Interviewer: The target is a YokE-like PH domain-containing protein from Bacillaceae: MLYRHSYYCVTRSIHNGQQLYQEEECYLILSEDKITTDRNVFDLKHVFDMSYKDTVGLYGFLYLHTNKGVFSYNVKHAPDELIQIFHSLK

The starting antibody Fv, numbered sequentially along each chain, is: VH: QVQLVQSGAEVKKPGASVKVSCKASGYTFGLNLNHWVRQAPGQGLEWMGRILPGEGTAKYAPRLQDRVTMTRDTSTSTVYMELSSLRSEDTAVYYCARVRILKPEHEYWGQGTTVTVSS VL: DVVMTQSPLSLPVTLGQPASISCKSSQSLVYISGVYKLNWFQQRPGQSPRRLIYELSKRDSGVPDRFSGSGSGTDFTLKISRVEAEDVGVYYCMQNLDGISTFGQGTRLEIK

All structures and binding effects here are computed, not measured.

Does VH L52I together with VH I101L improve binding, or is it a liability?

Designer: Neither; the pair is predicted to be neutral. In CDR-H2, VH Ile52 rests against target Leu2 and Glu32 as the leucine does. In CDR-H3, VH Leu101 keeps the backbone hydrogen bond to target Gln84 and the contact with Ile85 but leaves Ser88, while VH Leu102 loses touch with target Gln84. These swaps between similar hydrophobic side chains seem tolerated. The starting design remains the reference, meaning the best so far.

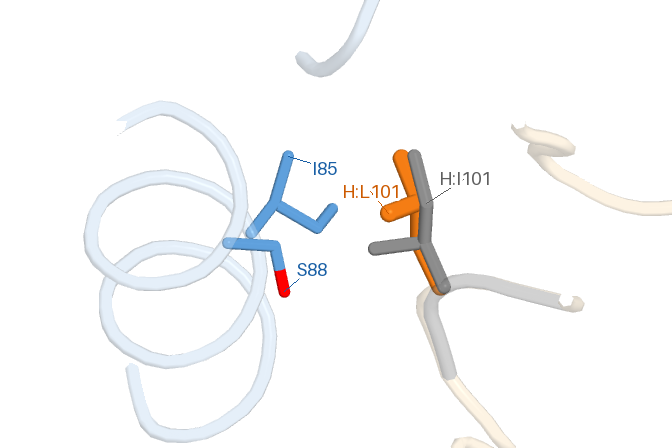
VH I101L beside target Ile85 and Ser88, with the old side chain in gray, the new one in orange and target residues in blue. Here and below, any dashes link polar atoms that lie close in one sampled model; a bond that most other predictions lack is treated as absent in the text.

Interviewer: Does VH L33F push the affinity up or down?

Designer: Up, according to the prediction. VH Leu33, in CDR-H1, only grazes target Ser88, whereas phenylalanine lies against both Ser88 and Leu89 on the target's helix. The larger ring probably fills space that leucine cannot reach. This design becomes the reference.

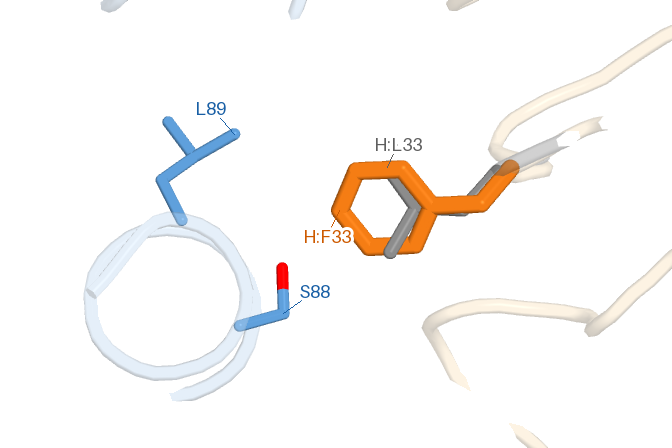
VH L33F with target Ser88 and Leu89.

Interviewer: How does a design with VH R100Q and VL I32P fare against that reference?

Designer: It is predicted to fare worse. VH position 100, in CDR-H3, has no lasting contact with the target as either residue. In CDR-L1, VL Ile32 leans on target Phe48 and Asp49, while proline only skims Asp49. VL Tyr31 gains a hydrogen bond to the backbone of target Lys90 and VL Val35 meets target His87, but VH Glu55 loses its contacts with target Ser31 and the Glu32 backbone. Poorer packing on the target's strand may contribute, though the two effects aren't separated. Neither substitution is kept.

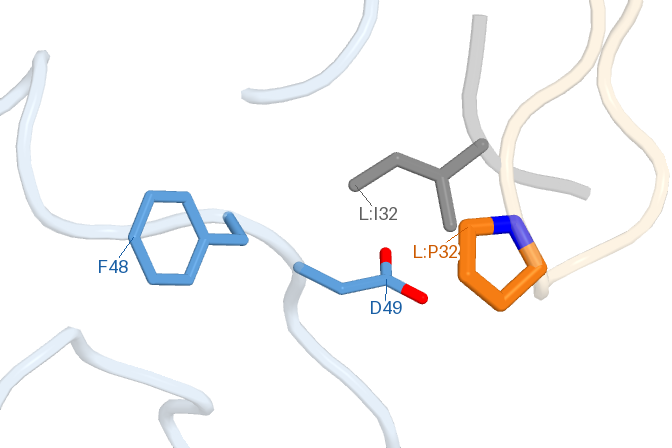
VL I32P with target Phe48 and Asp49.

Interviewer: How would you describe the impact of VH I101R on binding?

Designer: Strongly negative, by the prediction. VH Ile101 sits against target Ile85, with its backbone hydrogen-bonded to target Gln84. With arginine, no reliable bound arrangement emerges, so there are no new contacts to read. My inference is that a long, charged side chain suits this hydrophobic spot poorly. Isoleucine stays.

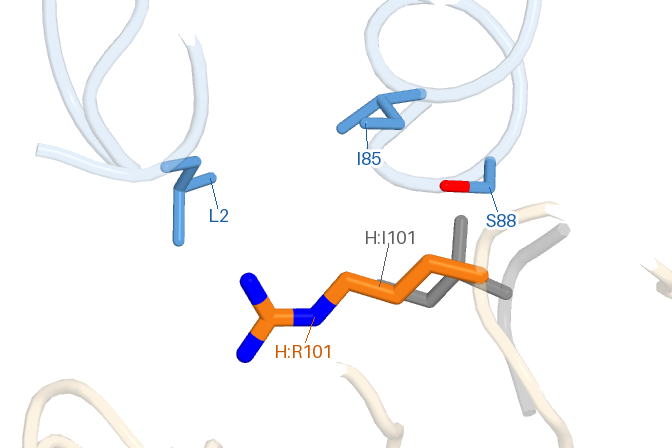
VH I101R with target Leu2, Ile85 and Ser88.

Interviewer: Do VH F33L, E55Y, T57S and E107Q together improve binding, or are they a liability?

Designer: They're a large predicted liability. The design removes the ring that covers target Ser88 and Leu89. In CDR-H2 it replaces VH Glu55, which hydrogen-bonds to the backbone of target Met1 and Glu32, and VH Thr57, which hydrogen-bonds to target Glu32. VH Glu107, in CDR-H3, has no consistent contact to lose. The new complex is too uncertain to interpret, so I can't single out a cause. The reference stands.

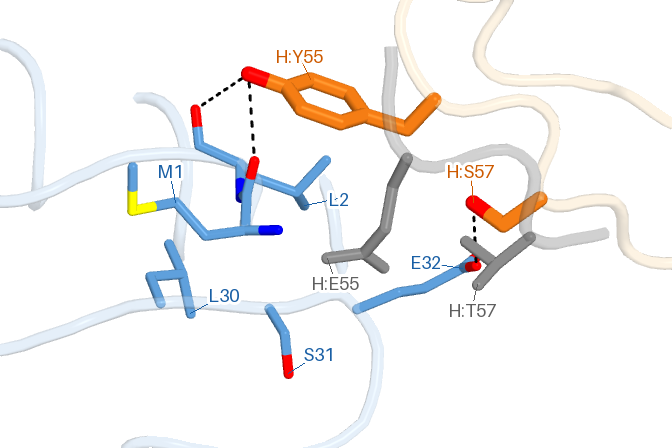
VH E55Y and T57S with target Met1, Leu2, Leu30, Ser31 and Glu32.

Interviewer: In your opinion, do VH G54E and VL V35H move the affinity up or down?

Designer: The computed affinity goes up. Neither original residue engages the target consistently. Now VH Glu54, in CDR-H2, reaches target Leu2, and VL His35, in CDR-L1, settles against target His87. Nearby, VL Ser33 gains a hydrogen bond to target Asp49. The larger side chains appear to extend the interface, though either could be responsible for the gain. Both go into the new reference.

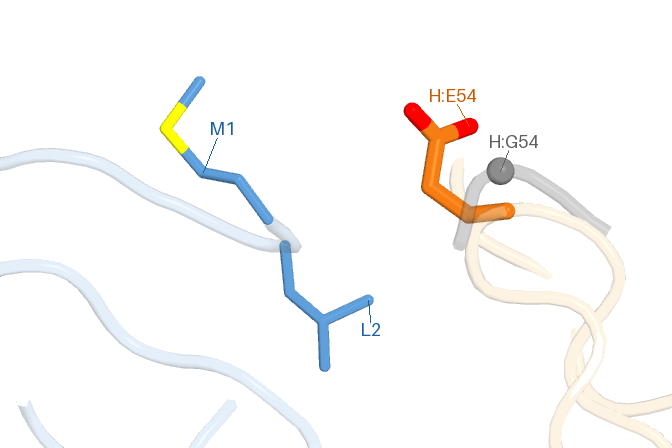
VH G54E with target Met1 and Leu2.

Interviewer: How does VL I32P alone fare against this reference?

Designer: It fares worse in the prediction. Proline keeps the contact with target Asp49 but gives up Phe48. VL Tyr31 trades its hydrogen bond to the backbone of target Phe48 for one to that of Lys90, and VH Glu55 no longer rests on target Met1. VL Ser33 adds hydrogen bonds to target Asp49 and His87, apparently without making up the difference. Proline restricts the backbone and may shift how this loop sits. The reference is unchanged.

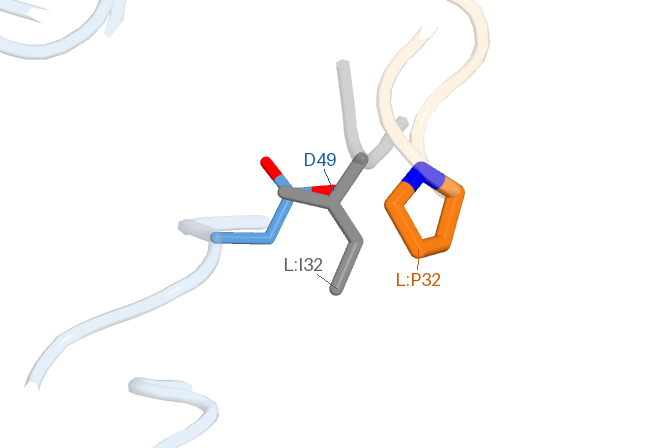
VL I32P with target Asp49, the old binder laid onto the new pose.

Interviewer: What is the impact of VH E54Q, E55F and T57S with VL H35R?

Designer: The predicted impact is very negative. VH Gln54 loses the contact with target Leu2, as does VH Leu52. VH Phe55 still touches target Met1 and Leu2, but its ring cannot make glutamate's hydrogen bonds to the target backbone. VH Ser57 keeps the bond to target Glu32, and VL Arg35 stays against target His87. The losses cluster in CDR-H2, which suggests the trouble lies there. Nothing is carried forward.

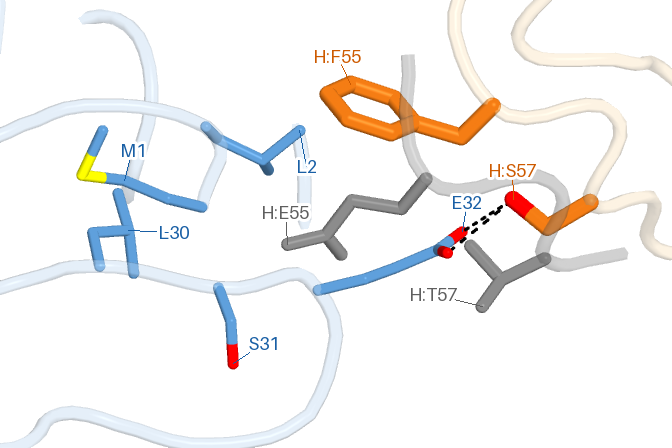
VH E55F and T57S with target Met1, Leu2, Leu30, Ser31 and Glu32.

Interviewer: Does VH F29S help binding, or is it a liability?

Designer: Neither; it's modelled as about neutral. This CDR-H1 position makes no persistent contact with the target as phenylalanine or serine, which may be why so large a change in size matters little. The reference keeps phenylalanine.

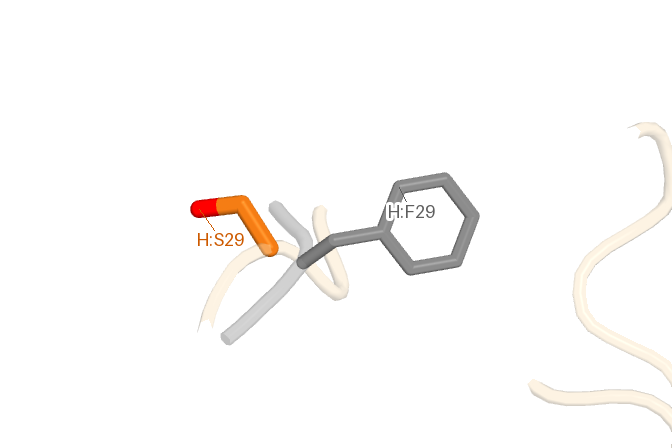
VH F29S, with no target residue close enough to be drawn.

Interviewer: Which way do VH N34L and P53I, with VL I32P and D60S, push the affinity?

Designer: Up, as predicted. VH positions 34 and 53, in CDR-H1 and CDR-H2, and VL position 60, in CDR-L2, have no stable target contact before or after. VL Pro32 again keeps target Asp49 and loses Phe48. Elsewhere, new packing joins VH Thr57 to target Glu32, VH Ile101 to target Ser88, and VL Tyr31 to target Asp49. In exchange, VH Phe33 leaves target Leu89, VH Glu54 leaves target Leu2, and VH Glu55 loses its bond to the backbone of target Met1.

These contacts don't clearly explain the gain. Since the proline alone is unfavorable, the other substitutions may reshape the loops or compensate for it. All four enter the new reference.

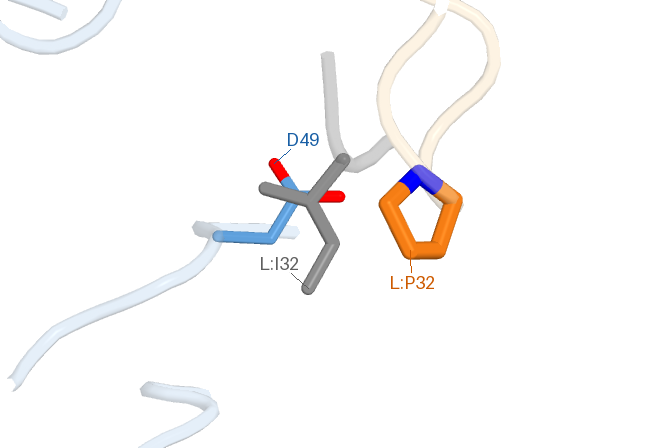
VL I32P beside target Asp49, with the old binder superimposed on the new pose.

Interviewer: How does the design with VH T57K and L102H compare?

Designer: It is expected to fare far worse. VH Lys57 still touches target Glu32 but loses threonine's hydrogen bond, and no salt bridge appears despite the opposite charges. VH Leu102 lies along target Glu81, Gln84 and Ile85; histidine stays against Glu81 and Ile85 and hydrogen-bonds to Glu81 and Gln84. VH Arg50 also gains a bond to the backbone of target Ser88. Polar groups must shed water to form such bonds, so these may not repay what is lost. Either substitution could be at fault, and both are dropped.

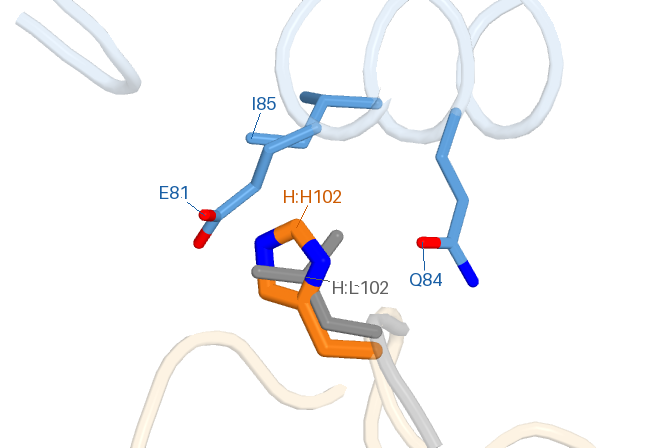
VH L102H with target Glu81, Gln84 and Ile85.

Interviewer: How would you describe the impact of VH E55F and T57S with VL H35P and L56I?

Designer: Very negative, the prediction says. VH Glu55 lies against target Leu2 and Glu32, while phenylalanine touches Met1 and Leu2. That removes a close pairing of negative charges, with no net benefit to this design. VH Ser57 keeps the hydrogen bond to target Glu32 but lacks threonine's packing there. VL Pro35 still meets target His87, VL Tyr31 loses its bond to the backbone of target Lys90, and VL position 56, in CDR-L2, remains uninvolved. The CDR-H2 pair is again a suspect, without being isolated. The reference holds.

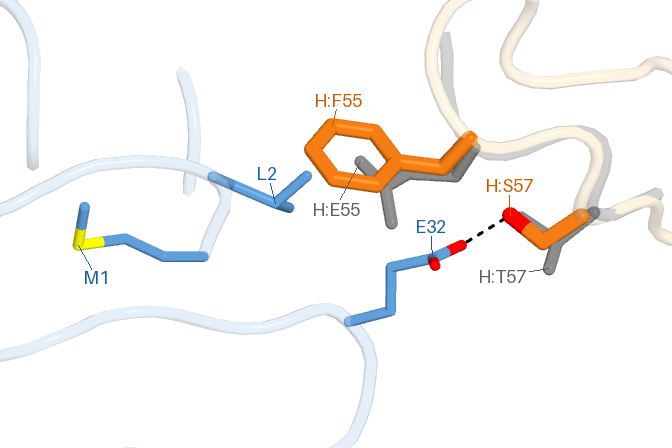
VH E55F and T57S with target Met1, Leu2 and Glu32.

Interviewer: Are VL P32N, H35Y, K37L and G99M an improvement or a liability?

Designer: A severe liability for predicted binding. In the reference, VL Pro32 touches target Asp49, VL His35 rests on target His87, and VL Lys37 hydrogen-bonds to that residue's backbone. VL Gly99, in CDR-L3, just brushes target Leu89 and Lys90. The new design can't be placed on the target with any certainty. Leucine's side chain cannot donate lysine's hydrogen bond, and methionine might crowd the space by the glycine, but those are guesses at the cause. None is kept.

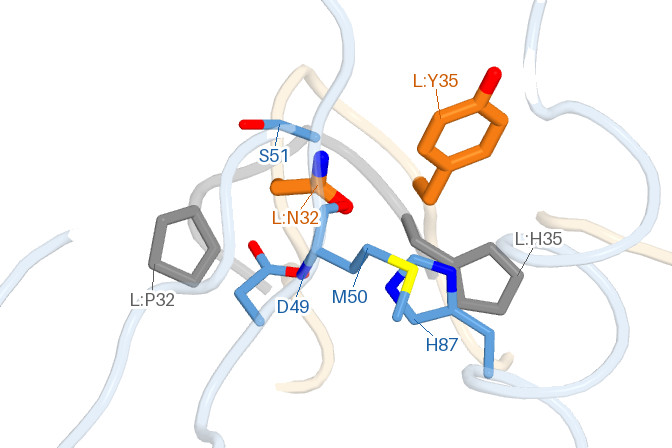
VL P32N and H35Y with target Asp49, Met50, Ser51 and His87, the variant laid onto the earlier design's pose.

Interviewer: Do VH T57S and VL P32I send the affinity up or down?

Designer: The modelled affinity goes far down. VH Ser57 retains the hydrogen bond to target Glu32 but loses the packing, and VL Ile32 touches target Asp49 as proline does. VH Leu52 and Glu55 are no longer as close to target Glu32, and VH Ile101 loses its backbone bond to target Gln84. Threonine's methyl group may help seat CDR-H2: every design with serine there does far worse, although always alongside other substitutions. The reference stays.

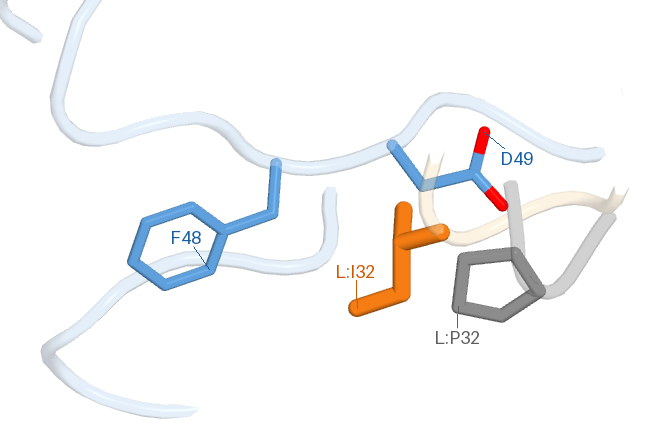
VL P32I with target Phe48 and Asp49.

Interviewer: How does a design with VH F33Q and I101L plus VL S33K and D98S fare?

Designer: Far worse, by the prediction. VH Gln33 loses the ring's contact with target Ser88, and VH Leu101 only grazes target Gln84, Ile85 and Ser88, without the backbone bond. VL Lys33 gives up serine's hydrogen bonds to target Asp49. VL Ser98, in CDR-L3, preserves the bond to target Lys90, which runs between backbones. VH Glu55 gains contacts with target Met1, Ser31 and Glu32, but VH Thr57 and VL Tyr31 lose packing. Loosening the hold on both helix and strand probably explains the drop. These substitutions are discarded.

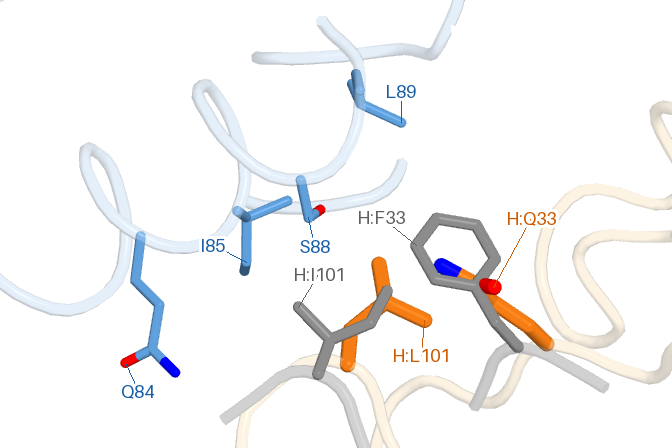
VH I101L and F33Q with target Gln84, Ile85, Ser88 and Leu89.

Interviewer: Which design is best overall?

Designer: The one carrying VH L33F, N34L, P53I and G54E with VL I32P, V35H and D60S. It is predicted to bind far better than the start, with a confidently modelled interface: VH: QVQLVQSGAEVKKPGASVKVSCKASGYTFGLNFLHWVRQAPGQGLEWMGRILIEEGTAKYAPRLQDRVTMTRDTSTSTVYMELSSLRSEDTAVYYCARVRILKPEHEYWGQGTTVTVSS VL: DVVMTQSPLSLPVTLGQPASISCKSSQSLVYPSGHYKLNWFQQRPGQSPRRLIYELSKRSSGVPDRFSGSGSGTDFTLKISRVEAEDVGVYYCMQNLDGISTFGQGTRLEIK

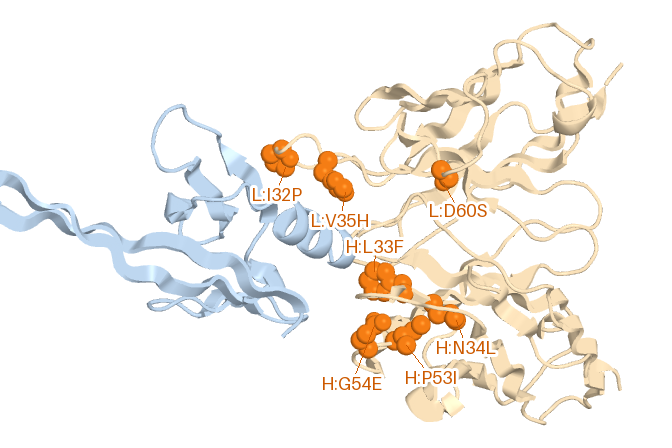
The whole final complex, with the target in pale blue, the binder in pale orange and side chains that differ from the start as orange spheres.

Interviewer: What does this target want from a binder?

Designer: Along the target helix from Glu81 to Leu89, the predictions favor hydrophobic side chains: VH Phe33, Ile101 and Leu102, with VH Leu31 bridging target Ile85 and Leu2. VH L33F is the only substitution predicted to help on its own. Around target Leu2 and Glu32, they favor an aliphatic residue at VH 52 and keeping VH Glu55 and Thr57, the threonine offering both a hydrogen bond and packing.

Near target Asp49, His87 and Lys90, they favor the rings of VL Tyr31 and His35, with hydrogen bonds from VL Ser33, VL Lys37 and the backbone of VL 98. VL Pro32 is favored only in company with VH Leu34, VH Ile53 and VL Ser60.

They argue against arginine at VH 101. Less certainly, because the substitutions come in groups, they also argue against aromatic residues at VH 55, replacing VH Thr57, and stripping CDR-L1 of its hydrogen bonds.